The binder covers a mostly helical surface of the Serratia biofilm development protein YmgB/AriR, where leucine, isoleucine and alanine side chains lie among charged and polar ones.

Target sequence: MIDYSLYGLDNKDVELYREQIYNLVGKSVVQVLSSSKPITKQNILAYLIKEVERQPEDYCQKLHRAAIEVIGVSGR

Starting antibody Fv: VH: QVQLQESGPGLVKPSQTLSLTCSFSGFSLTDLLVGVGWIRQPSGKGLEWLAHILGIGSIGYNPSLKSRLTISKDTSKNQVSLKITSVTAADTAVYFCAHMTFLPSGERYWGQGTLVTVSS VL: DIQMTQSTSSLSASVGDRVTITCRASQSVSNELNWYQQKPGKAVKLLIYYASYLQSGVPSRFSGSGSGTDYTLTISSLQQEDFATYFCQQDYRYPWTFGQGTKLEIK

Co-folded model of the target and the binder:
């Protein structure tokens, strides 16, 4: 269970964040494929880490950081 | 237990390249979101974050120094290296390496630091 | 770059005192604020992360608080080993930046 409060997000809104995180992951898959790279945990994480630095809005940055945790601890 | 140790030349002449190595134990850069950062502290002054590298290979450089910095890793040797080109007296500092994670975990362990002096 | 300011560069106190050290960011850092302790010749130690979370192995007399741009480190009852320099540091936006430090000295 991810503690969204460590990202400055309210744990009461988990379902909203999950849906938005899934959309971010889906976008990352399309971008990785568009770059002619295989879909791997490493390539998805590298894309999301780069995107954190490009987010102008606080909320979007927090969501990208949460998505990185979702992918980073998956498949352990 | 996590331990890090910096090694460097001690003394470097102006305009030369400063090379630093961080040797560490207690973690591995096979962990994709774990990394090593470099921080420096001039005598009697504050701390400055220089660069970091993650196990995944993602790199960050302090933009004010980016043109002079190169960070690299050797995962099998548990080493991370930093090079600073075209040094001046302003680069005289204690240089630290530190374990880091990209996730909010509070784990951050530092080496003891190594003094590098830039002098003719 | 986000500038971190510790308005007090040096602070004198006695063992047993309650000590408060402040840190101000030039913009909100959304609680992504760490506190470090530095002693001469020693590795720097992380005390507090995410503004208020105590790092494992750090004595409970240390605490952190604040939000937005204004953060504080508090030592509830100062011990002999607490005389050191304390830095705040933000993890919110790269490059990650430090305050200039507050040196806590024996009165």
């Amino acid at each position: 269970m991810i503690d969204y409060s460590l990202y400055g997000l309210d744990n009461k809104d988990v379902e909203l964040y999950r849906e938005q995180i899934y959309n971010l992951v889906g976008k990352s898959v399309v971008q990785v494929l568009s770059s002619s790279k295989p879909i791997t945990k490493q390539n998805i994480l590298a894309y999301l880490i780069k995107e954190v630095e490009r987010q102008p809005e606080d909320y979007c940055q927090k969501l990208h950081r949460a998505a990185i945790e979702v992918i980073g601890v998956s498949g352990r | 237990q996590v331990q890090l140790q910096e090694s460097g030349p001690g003394l470097v002449k102006p305009s030369q390249t400063l090379s630093l190595t961080c040797s560490f134990s207690g973690f591995s850069l096979t962990d994709l979101l774990v990394g090593v950062g470099w921080i420096r502290q001039p005598s009697g002054k504050g701390l400055e974050w220089l660069a970091h590298i993650l196990g995944i290979g993602s790199i960050g450089y302090n933009p004010s120094l980016k043109s002079r910095l190169t960070i690299s890793k050797d995962t099998s040797k548990n080493q991370v290296s930093l090079k600073i080109t075209s040094v001046t007296a302003a680069d005289t500092a204690v240089y630290f390496c530190a374990h880091m994670t990209f996730l909010p975990s509070g784990e951050r362990y530092w080496g003891q630091g190594t003094l590098v002096t830039v002098s003719s | 770059d986000i500038q971190m300011t510790q308005s007090t560069s040096s602070l004198s106190a006695s063992v047993g005192d309650r000590v408060t050290i402040t840190c101000r960011a030039s913009q909100s850092v959304s609680n992504e604020l760490n506190w470090y302790q530095q002693k001469p010749g020693k590795a720097v130690k992380l005390l507090i992360y995410y503004a208020s979370y105590l790092q494992s192995g750090v004595p409970s007399r240390f605490s952190g608080s604040g939000s937005g741009t204004d953060y504080t480190l508090t030592i509830s009852s100062l011990q002999q080993e607490d005389f050191a320099t304390y830095f705040c540091q933000q993890d919110y936006r790269y490059p990650w930046t430090f305050g200039q430090g507050t040196k806590l000295e024996i009165k």

None of these antibodies has been made or assayed, so all structures and outcomes are predictions. Numbering is sequential along each chain. Binder residues are marked VH or VL, and unmarked residues belong to the target. Each variant is compared with the baseline, the best design so far.

## Variant 1

What happens with valine in place of VH Ser58 and arginine in place of both VL Glu32 and VL Tyr92? The variant is predicted to bind better and becomes the baseline. Valine settles against Ala46 and Ile49, while VL Arg92 turns a hydrogen bond with Asp58 into a salt bridge. These gains apparently outweigh the cost at VL 32, where a salt bridge to Arg65 gives way to neighbouring positive charges.

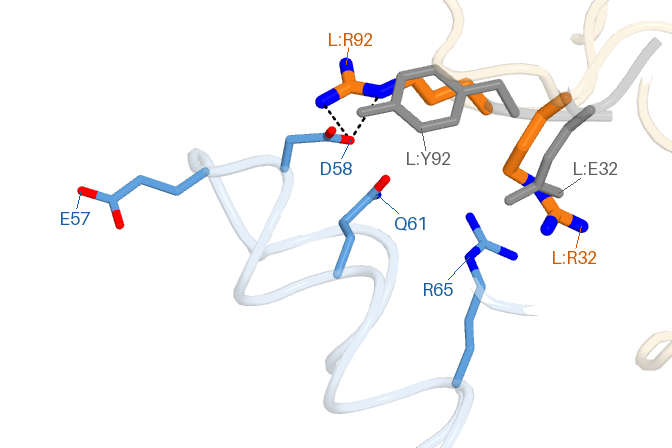
Arginine in place of VL Tyr92 and VL Glu32, with old side chains gray, new ones orange and target residues, including Asp58 and Arg65, blue. In every panel, a dashed line is a polar contact in that particular model; only those that persist from model to model count as bonds in the text.

## Variant 2

Does it help to put valine in place of VH Leu54 and leucine in place of VH Phe102? The pair is predicted to be harmless but no improvement, so the baseline stays. Valine loses Ile49, and leucine keeps Ile49 but gives up Val52 and Ile68. New contacts nearby with Lys41 and Leu45 may compensate.

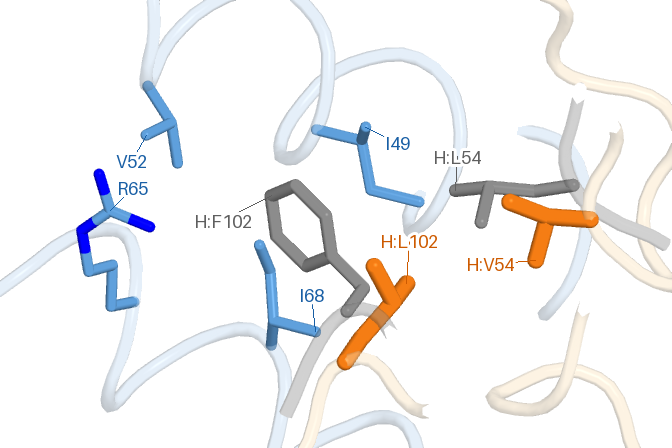
Leucine in place of VH Phe102 and valine in place of VH Leu54, with Ile49, Val52 and Ile68.

## Variant 3

What about isoleucine in place of VH Val58 and phenylalanine in place of VL Ser30? This is a poorer predicted binder. Isoleucine adds contact with Lys50, but phenylalanine cannot make serine's hydrogen bond to Asp58, a plausible source of the loss.

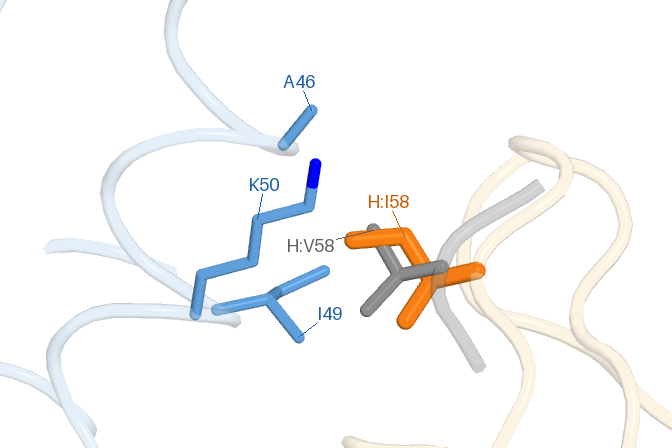
Isoleucine in place of VH Val58, beside Ala46, Ile49 and Lys50.

## Variant 4

How does the binder fare with aspartate in place of VH Leu33, proline in place of VH Ile56 and phenylalanine in place of VL Tyr50? It is predicted to bind worse. Aspartate leaves Ile68, proline loses Leu45, and phenylalanine drops a hydrogen bond to the Gly8 backbone. Thinner hydrophobic packing by VH may be responsible.

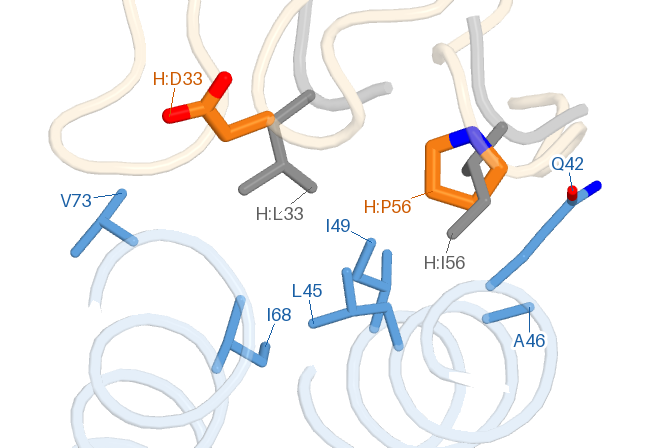
Proline in place of VH Ile56 and aspartate in place of VH Leu33, with Leu45, Ala46 and Ile68.

## Variant 5

What comes of phenylalanine in place of VH Leu32, leucine in place of VL Arg32 and proline in place of VL Tyr53? Together they are predicted to be harmful. Phenylalanine reaches beyond Gln42 to Lys41 and Leu45, and leucine removes the positive charge beside Arg65. Proline, however, loses Leu6 and may distort its loop.

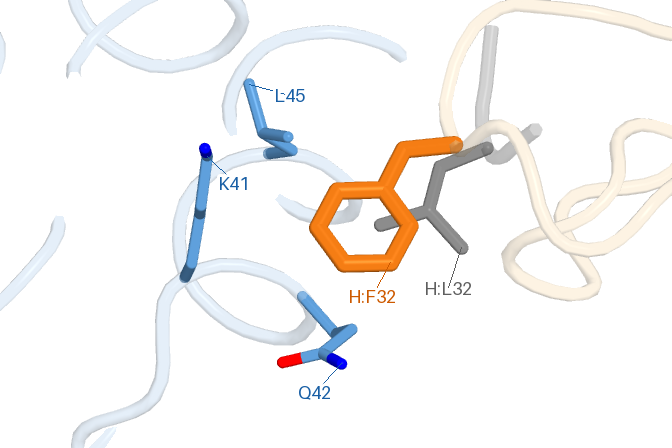
Phenylalanine in place of VH Leu32, beside Lys41, Gln42 and Leu45.

## Variant 6

Is anything gained with leucine in place of VH Ile56 and tyrosine in place of VL Arg32? Predicted binding is about the same, and neither is kept. Leucine retains Leu45 and Ala46 but not Gln42. Tyrosine lies against Arg65 without arginine's charge, hinting that the repulsion there costs little.

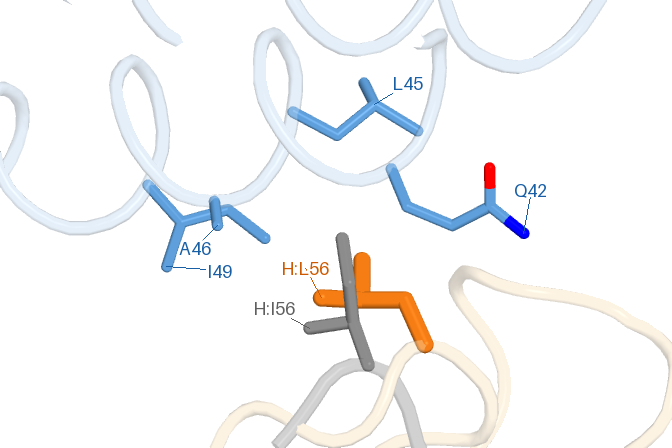
Leucine in place of VH Ile56, near Gln42, Leu45 and Ala46.

## Variant 7

What is the effect of methionine in place of VL Arg92 and lysine in place of VL Arg93? The variant is predicted to bind worse. Methionine cannot form the Asp58 salt bridge. Lysine stays positive but loses the hydrogen bonds to the Glu53 and Gln55 backbone, which probably depend on arginine's broad guanidinium group.

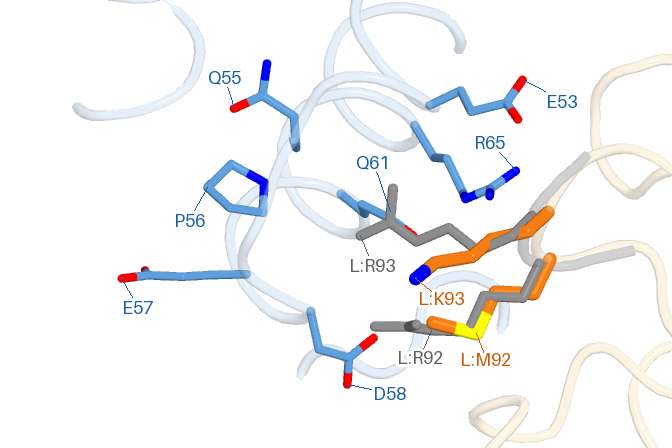
Methionine in place of VL Arg92 and lysine in place of VL Arg93, with Glu53, Gln55 and Asp58.

## Variant 8

What follows from asparagine in place of VL Ser30, tryptophan in place of VL Tyr53 and tyrosine in place of VL Arg92? The result is a poorer predicted binder. Asparagine still hydrogen-bonds to Asp58 and tryptophan still covers Leu6, so suspicion falls on tyrosine, which trades the Asp58 salt bridge for contact with Gln61.

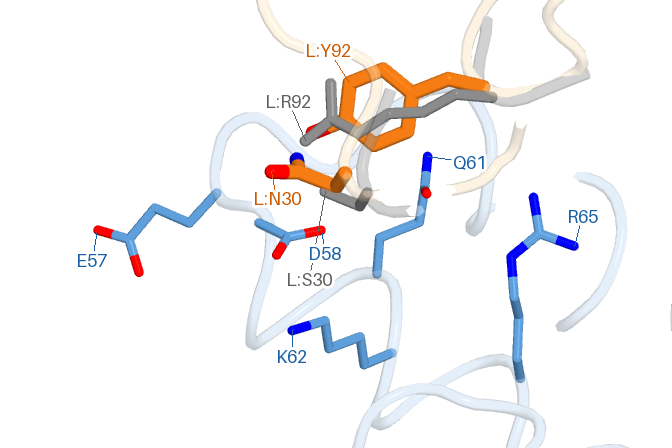
Tyrosine in place of VL Arg92 and asparagine in place of VL Ser30, with Asp58 and Gln61.

## Variant 9

What does phenylalanine in place of VL Tyr50 do alone? It is predicted to be helpful and joins the baseline. Without the hydroxyl, the hydrogen bond to Gly8 goes, but the ring now rests on Tyr7 as well as Leu6. The backbones of VL Asp91 and VL Arg92 also gain hydrogen bonds to Arg65. Variant 4's loss therefore probably stems from its VH mutations.

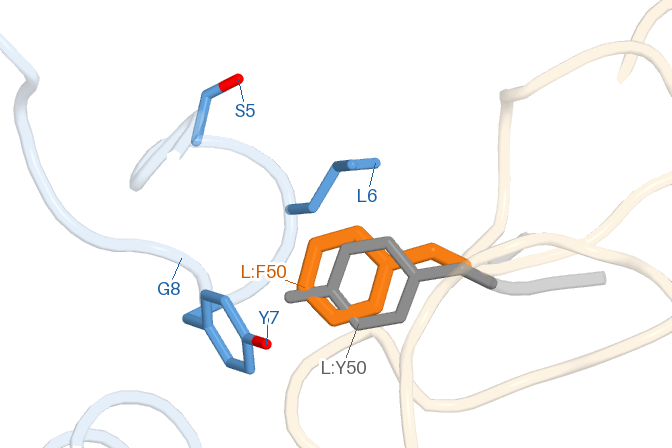
Phenylalanine in place of VL Tyr50, beside Leu6, Tyr7 and Gly8.

## Variant 10

How does valine in place of VL Ser30 perform? The variant is predicted to bind far worse. Valine presents a nonpolar surface to Asp58 where serine offers a hydrogen bond, probably leaving the carboxylate less well satisfied. VL Arg92 also loses some contact with Gln61.

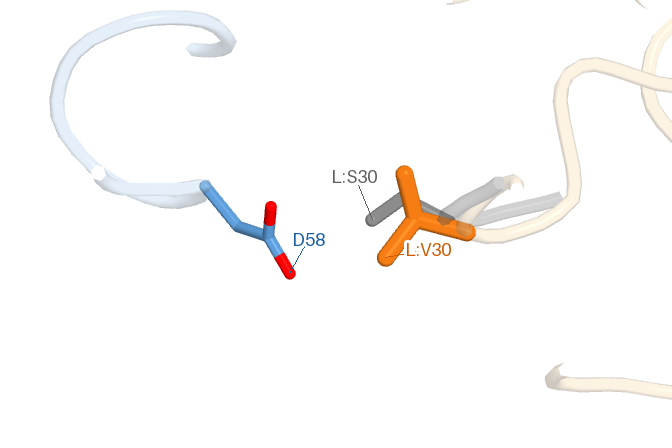
Valine in place of VL Ser30, beside Asp58.

## Variant 11

What about tyrosine in place of VH Leu103 with arginine in place of VL Ser30? This is a far poorer predicted binder. In the baseline, leucine lies against Glu69 and serine hydrogen-bonds to Asp58. The new complex cannot be modelled reliably, so its contacts offer no explanation.

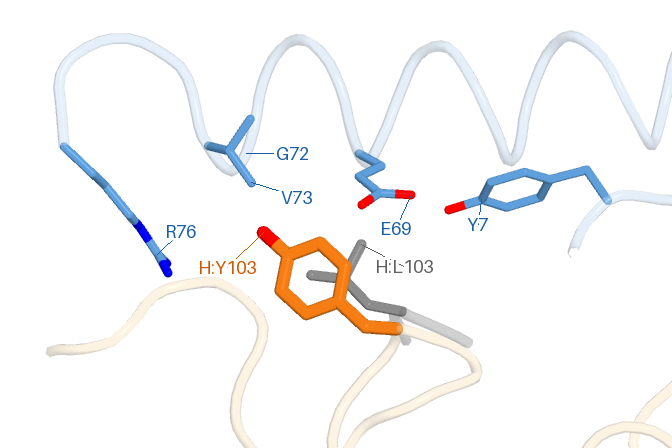
Tyrosine in place of VH Leu103, with Tyr7, Glu69 and Val73.

## Variant 12

What results from threonine in place of VH Leu33, histidine in place of VL Arg92 and tyrosine in place of VL Arg93? The set is predicted to be very harmful. It removes the leucine touching Ile68 and the arginines engaging Asp58, Glu53 and Gln55. Those losses may matter, but the binder's placement is too uncertain to say what the replacements do.

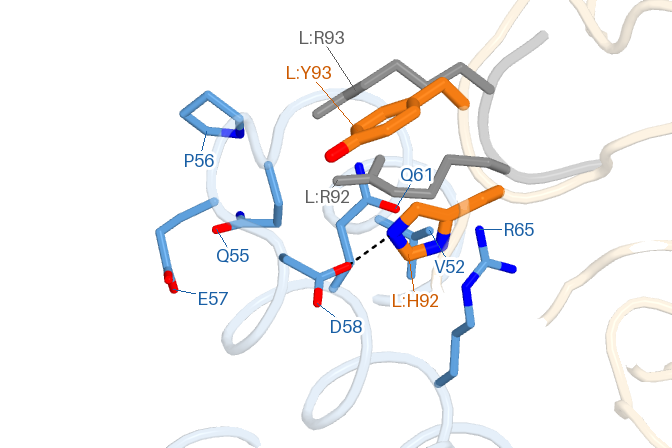
Histidine in place of VL Arg92 and tyrosine in place of VL Arg93, with Gln55, Asp58 and Gln61.

## Variant 13

How do histidine in place of VH Ile56, serine in place of VL Asp91 and tryptophan in place of VL Arg92 combine? The variant is predicted to bind much worse. No dependable arrangement emerges, though giving up the Asp58 salt bridge and isoleucine's fit against Leu45 and Ala46 could contribute.

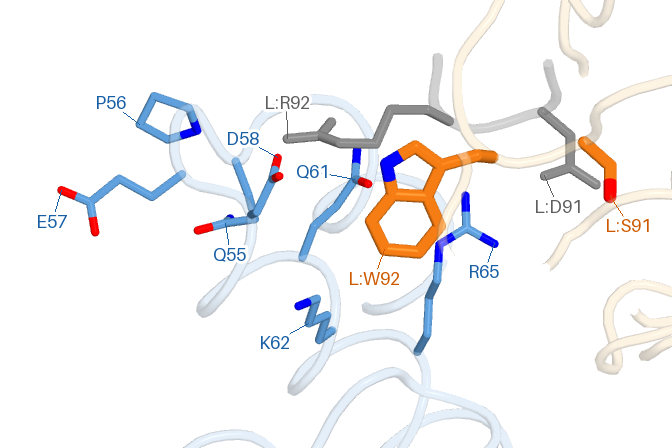
Tryptophan in place of VL Arg92 and serine in place of VL Asp91, with Asp58, Gln61 and Arg65.

## Variant 14

What changes with tyrosine in place of VH Phe102 and asparagine in place of VL Arg32? The pair is predicted to be harmful. Tyrosine keeps Ile49 and Ile68 but loses Val52, and its hydroxyl may suit this nonpolar patch poorly. The shorter asparagine only grazes Arg65, so either mutation could be responsible.

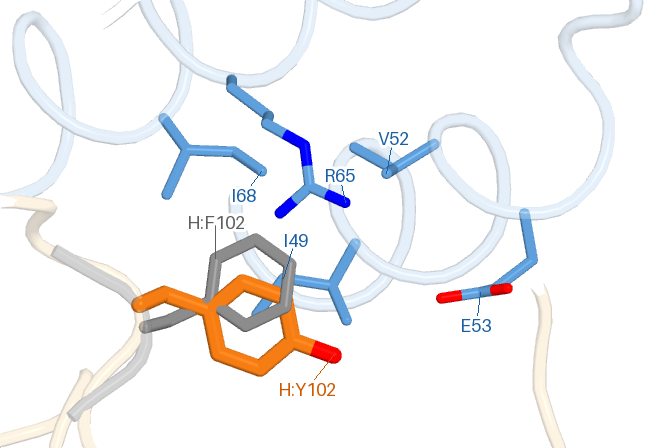
Tyrosine in place of VH Phe102, near Ile49, Val52 and Ile68.

## Variant 15

Does the binder benefit from arginine in place of VH Ile56, methionine in place of VL Phe50 and histidine in place of VL Arg93? It is predicted to bind far worse, probably because separate patches loosen together. Arginine loses Leu45 and Ala46, methionine leaves Tyr7 and hardly reaches Leu6, and histidine misses the hydrogen bonds to Glu53 and Gln55.

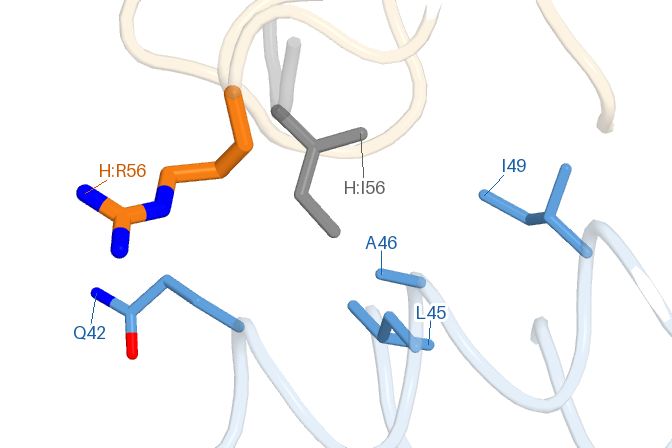
Arginine in place of VH Ile56, with Gln42, Leu45 and Ala46.

## Variant 16

What does phenylalanine in place of VL Ser30 do by itself? It gives a poorer predicted binder. The ring touches Asp58 without hydrogen-bonding, and VL Arg92 loses its salt bridge to that residue. Since the smaller valine fares worse still, lost polarity seems a likelier cause than bulk alone.

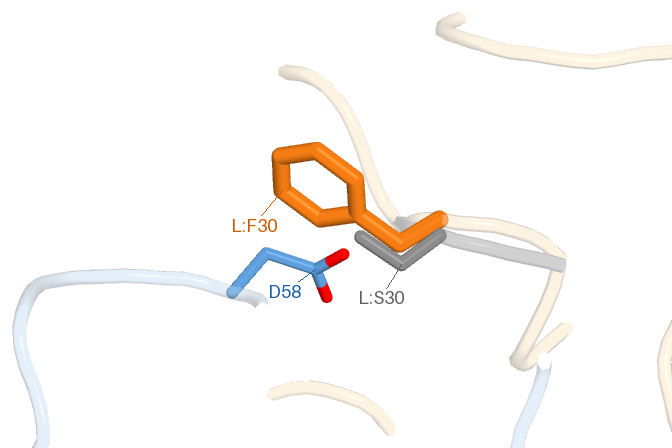
Phenylalanine in place of VL Ser30, beside Asp58.

## Variant 17

How about threonine in place of VH Leu33 and asparagine in place of VL Arg92? These mutations are predicted to be very harmful. Threonine scarcely reaches Ile68. Asparagine maintains hydrogen bonds with Gln61 and Arg65 but has no charge to pair with Asp58, suggesting that those bonds are not enough.

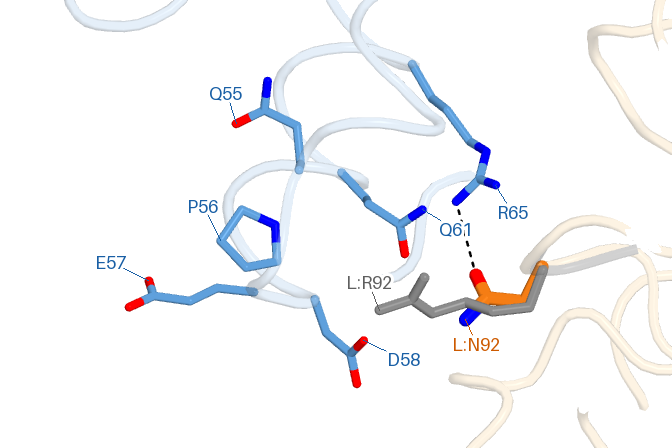
Asparagine in place of VL Arg92, with Asp58, Gln61 and Arg65.

## Variant 18

What happens with threonine in place of VH Ile56 and tyrosine in place of VH Gly60? The variant is a better predicted binder and becomes the baseline. Threonine, branched like isoleucine, preserves contact with Leu45 and Ala46 and the backbone hydrogen bond to Gln42. Tyrosine reaches Glu53, where glycine makes no lasting contact. Meanwhile VH Leu33 shifts from Ile68 to Gly72, and VH Phe102 loses Val52. The added surface may explain the gain, but neither mutation is tried alone.

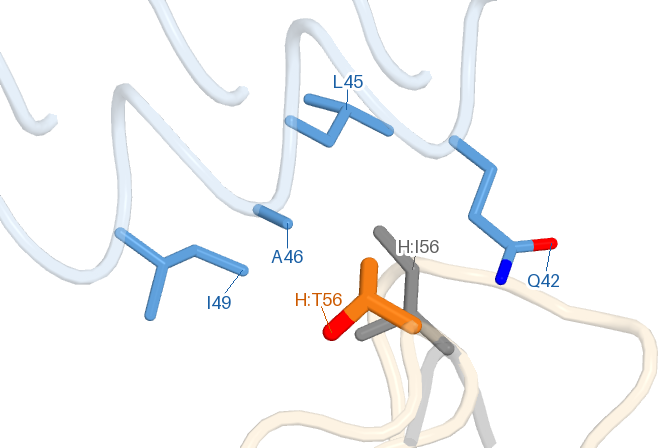
Threonine in place of VH Ile56, beside Gln42, Leu45 and Ala46.

## What the target wants

Variant 18 is the best design and is predicted to bind far better than the start. It carries VH Thr56, VH Val58, VH Tyr60, VL Arg32, VL Phe50 and VL Arg92.

Final sequence: VH: QVQLQESGPGLVKPSQTLSLTCSFSGFSLTDLLVGVGWIRQPSGKGLEWLAHILGTGVIYYNPSLKSRLTISKDTSKNQVSLKITSVTAADTAVYFCAHMTFLPSGERYWGQGTLVTVSS VL: DIQMTQSTSSLSASVGDRVTITCRASQSVSNRLNWYQQKPGKAVKLLIYFASYLQSGVPSRFSGSGSGTDYTLTISSLQQEDFATYFCQQDRRYPWTFGQGTKLEIK

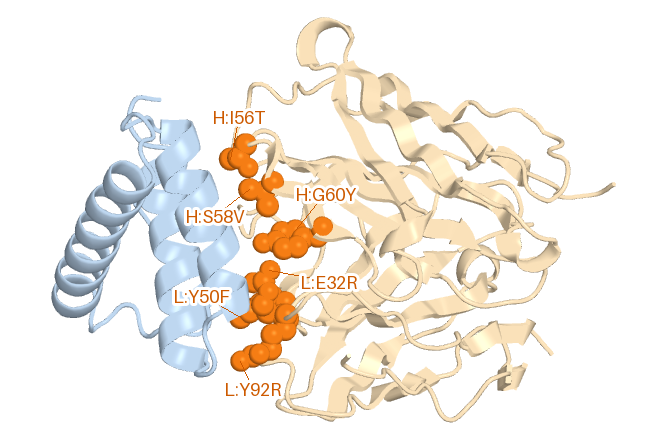
The final complex, with the target pale blue, the binder pale orange and side chains that differ from the start as orange spheres.

The predictions favor nonpolar cover over Leu45, Ala46, Ile49 and Ile68, supplied by VH Leu32, VH Leu33, VH Leu54, VH Val58 and VH Phe102. A branched, uncharged side chain suits VH 56, and threonine there does well alongside VH Tyr60. Over Leu6 and Tyr7 they favor rings: VH Pro104, VL Tyr53, and phenylalanine rather than tyrosine at VL 50.

On the polar side, they favor a small hydrogen-bond donor at VL 30 and arginine at VL 92, both facing Asp58, with VL Arg93 holding the Glu53 and Gln55 backbone. The clearest thing to avoid is a nonpolar side chain at VL 30. Every variant that replaces VL Arg92 or VL Arg93, or makes VH Leu33 polar, is also predicted to bind worse, though each carries more than one mutation.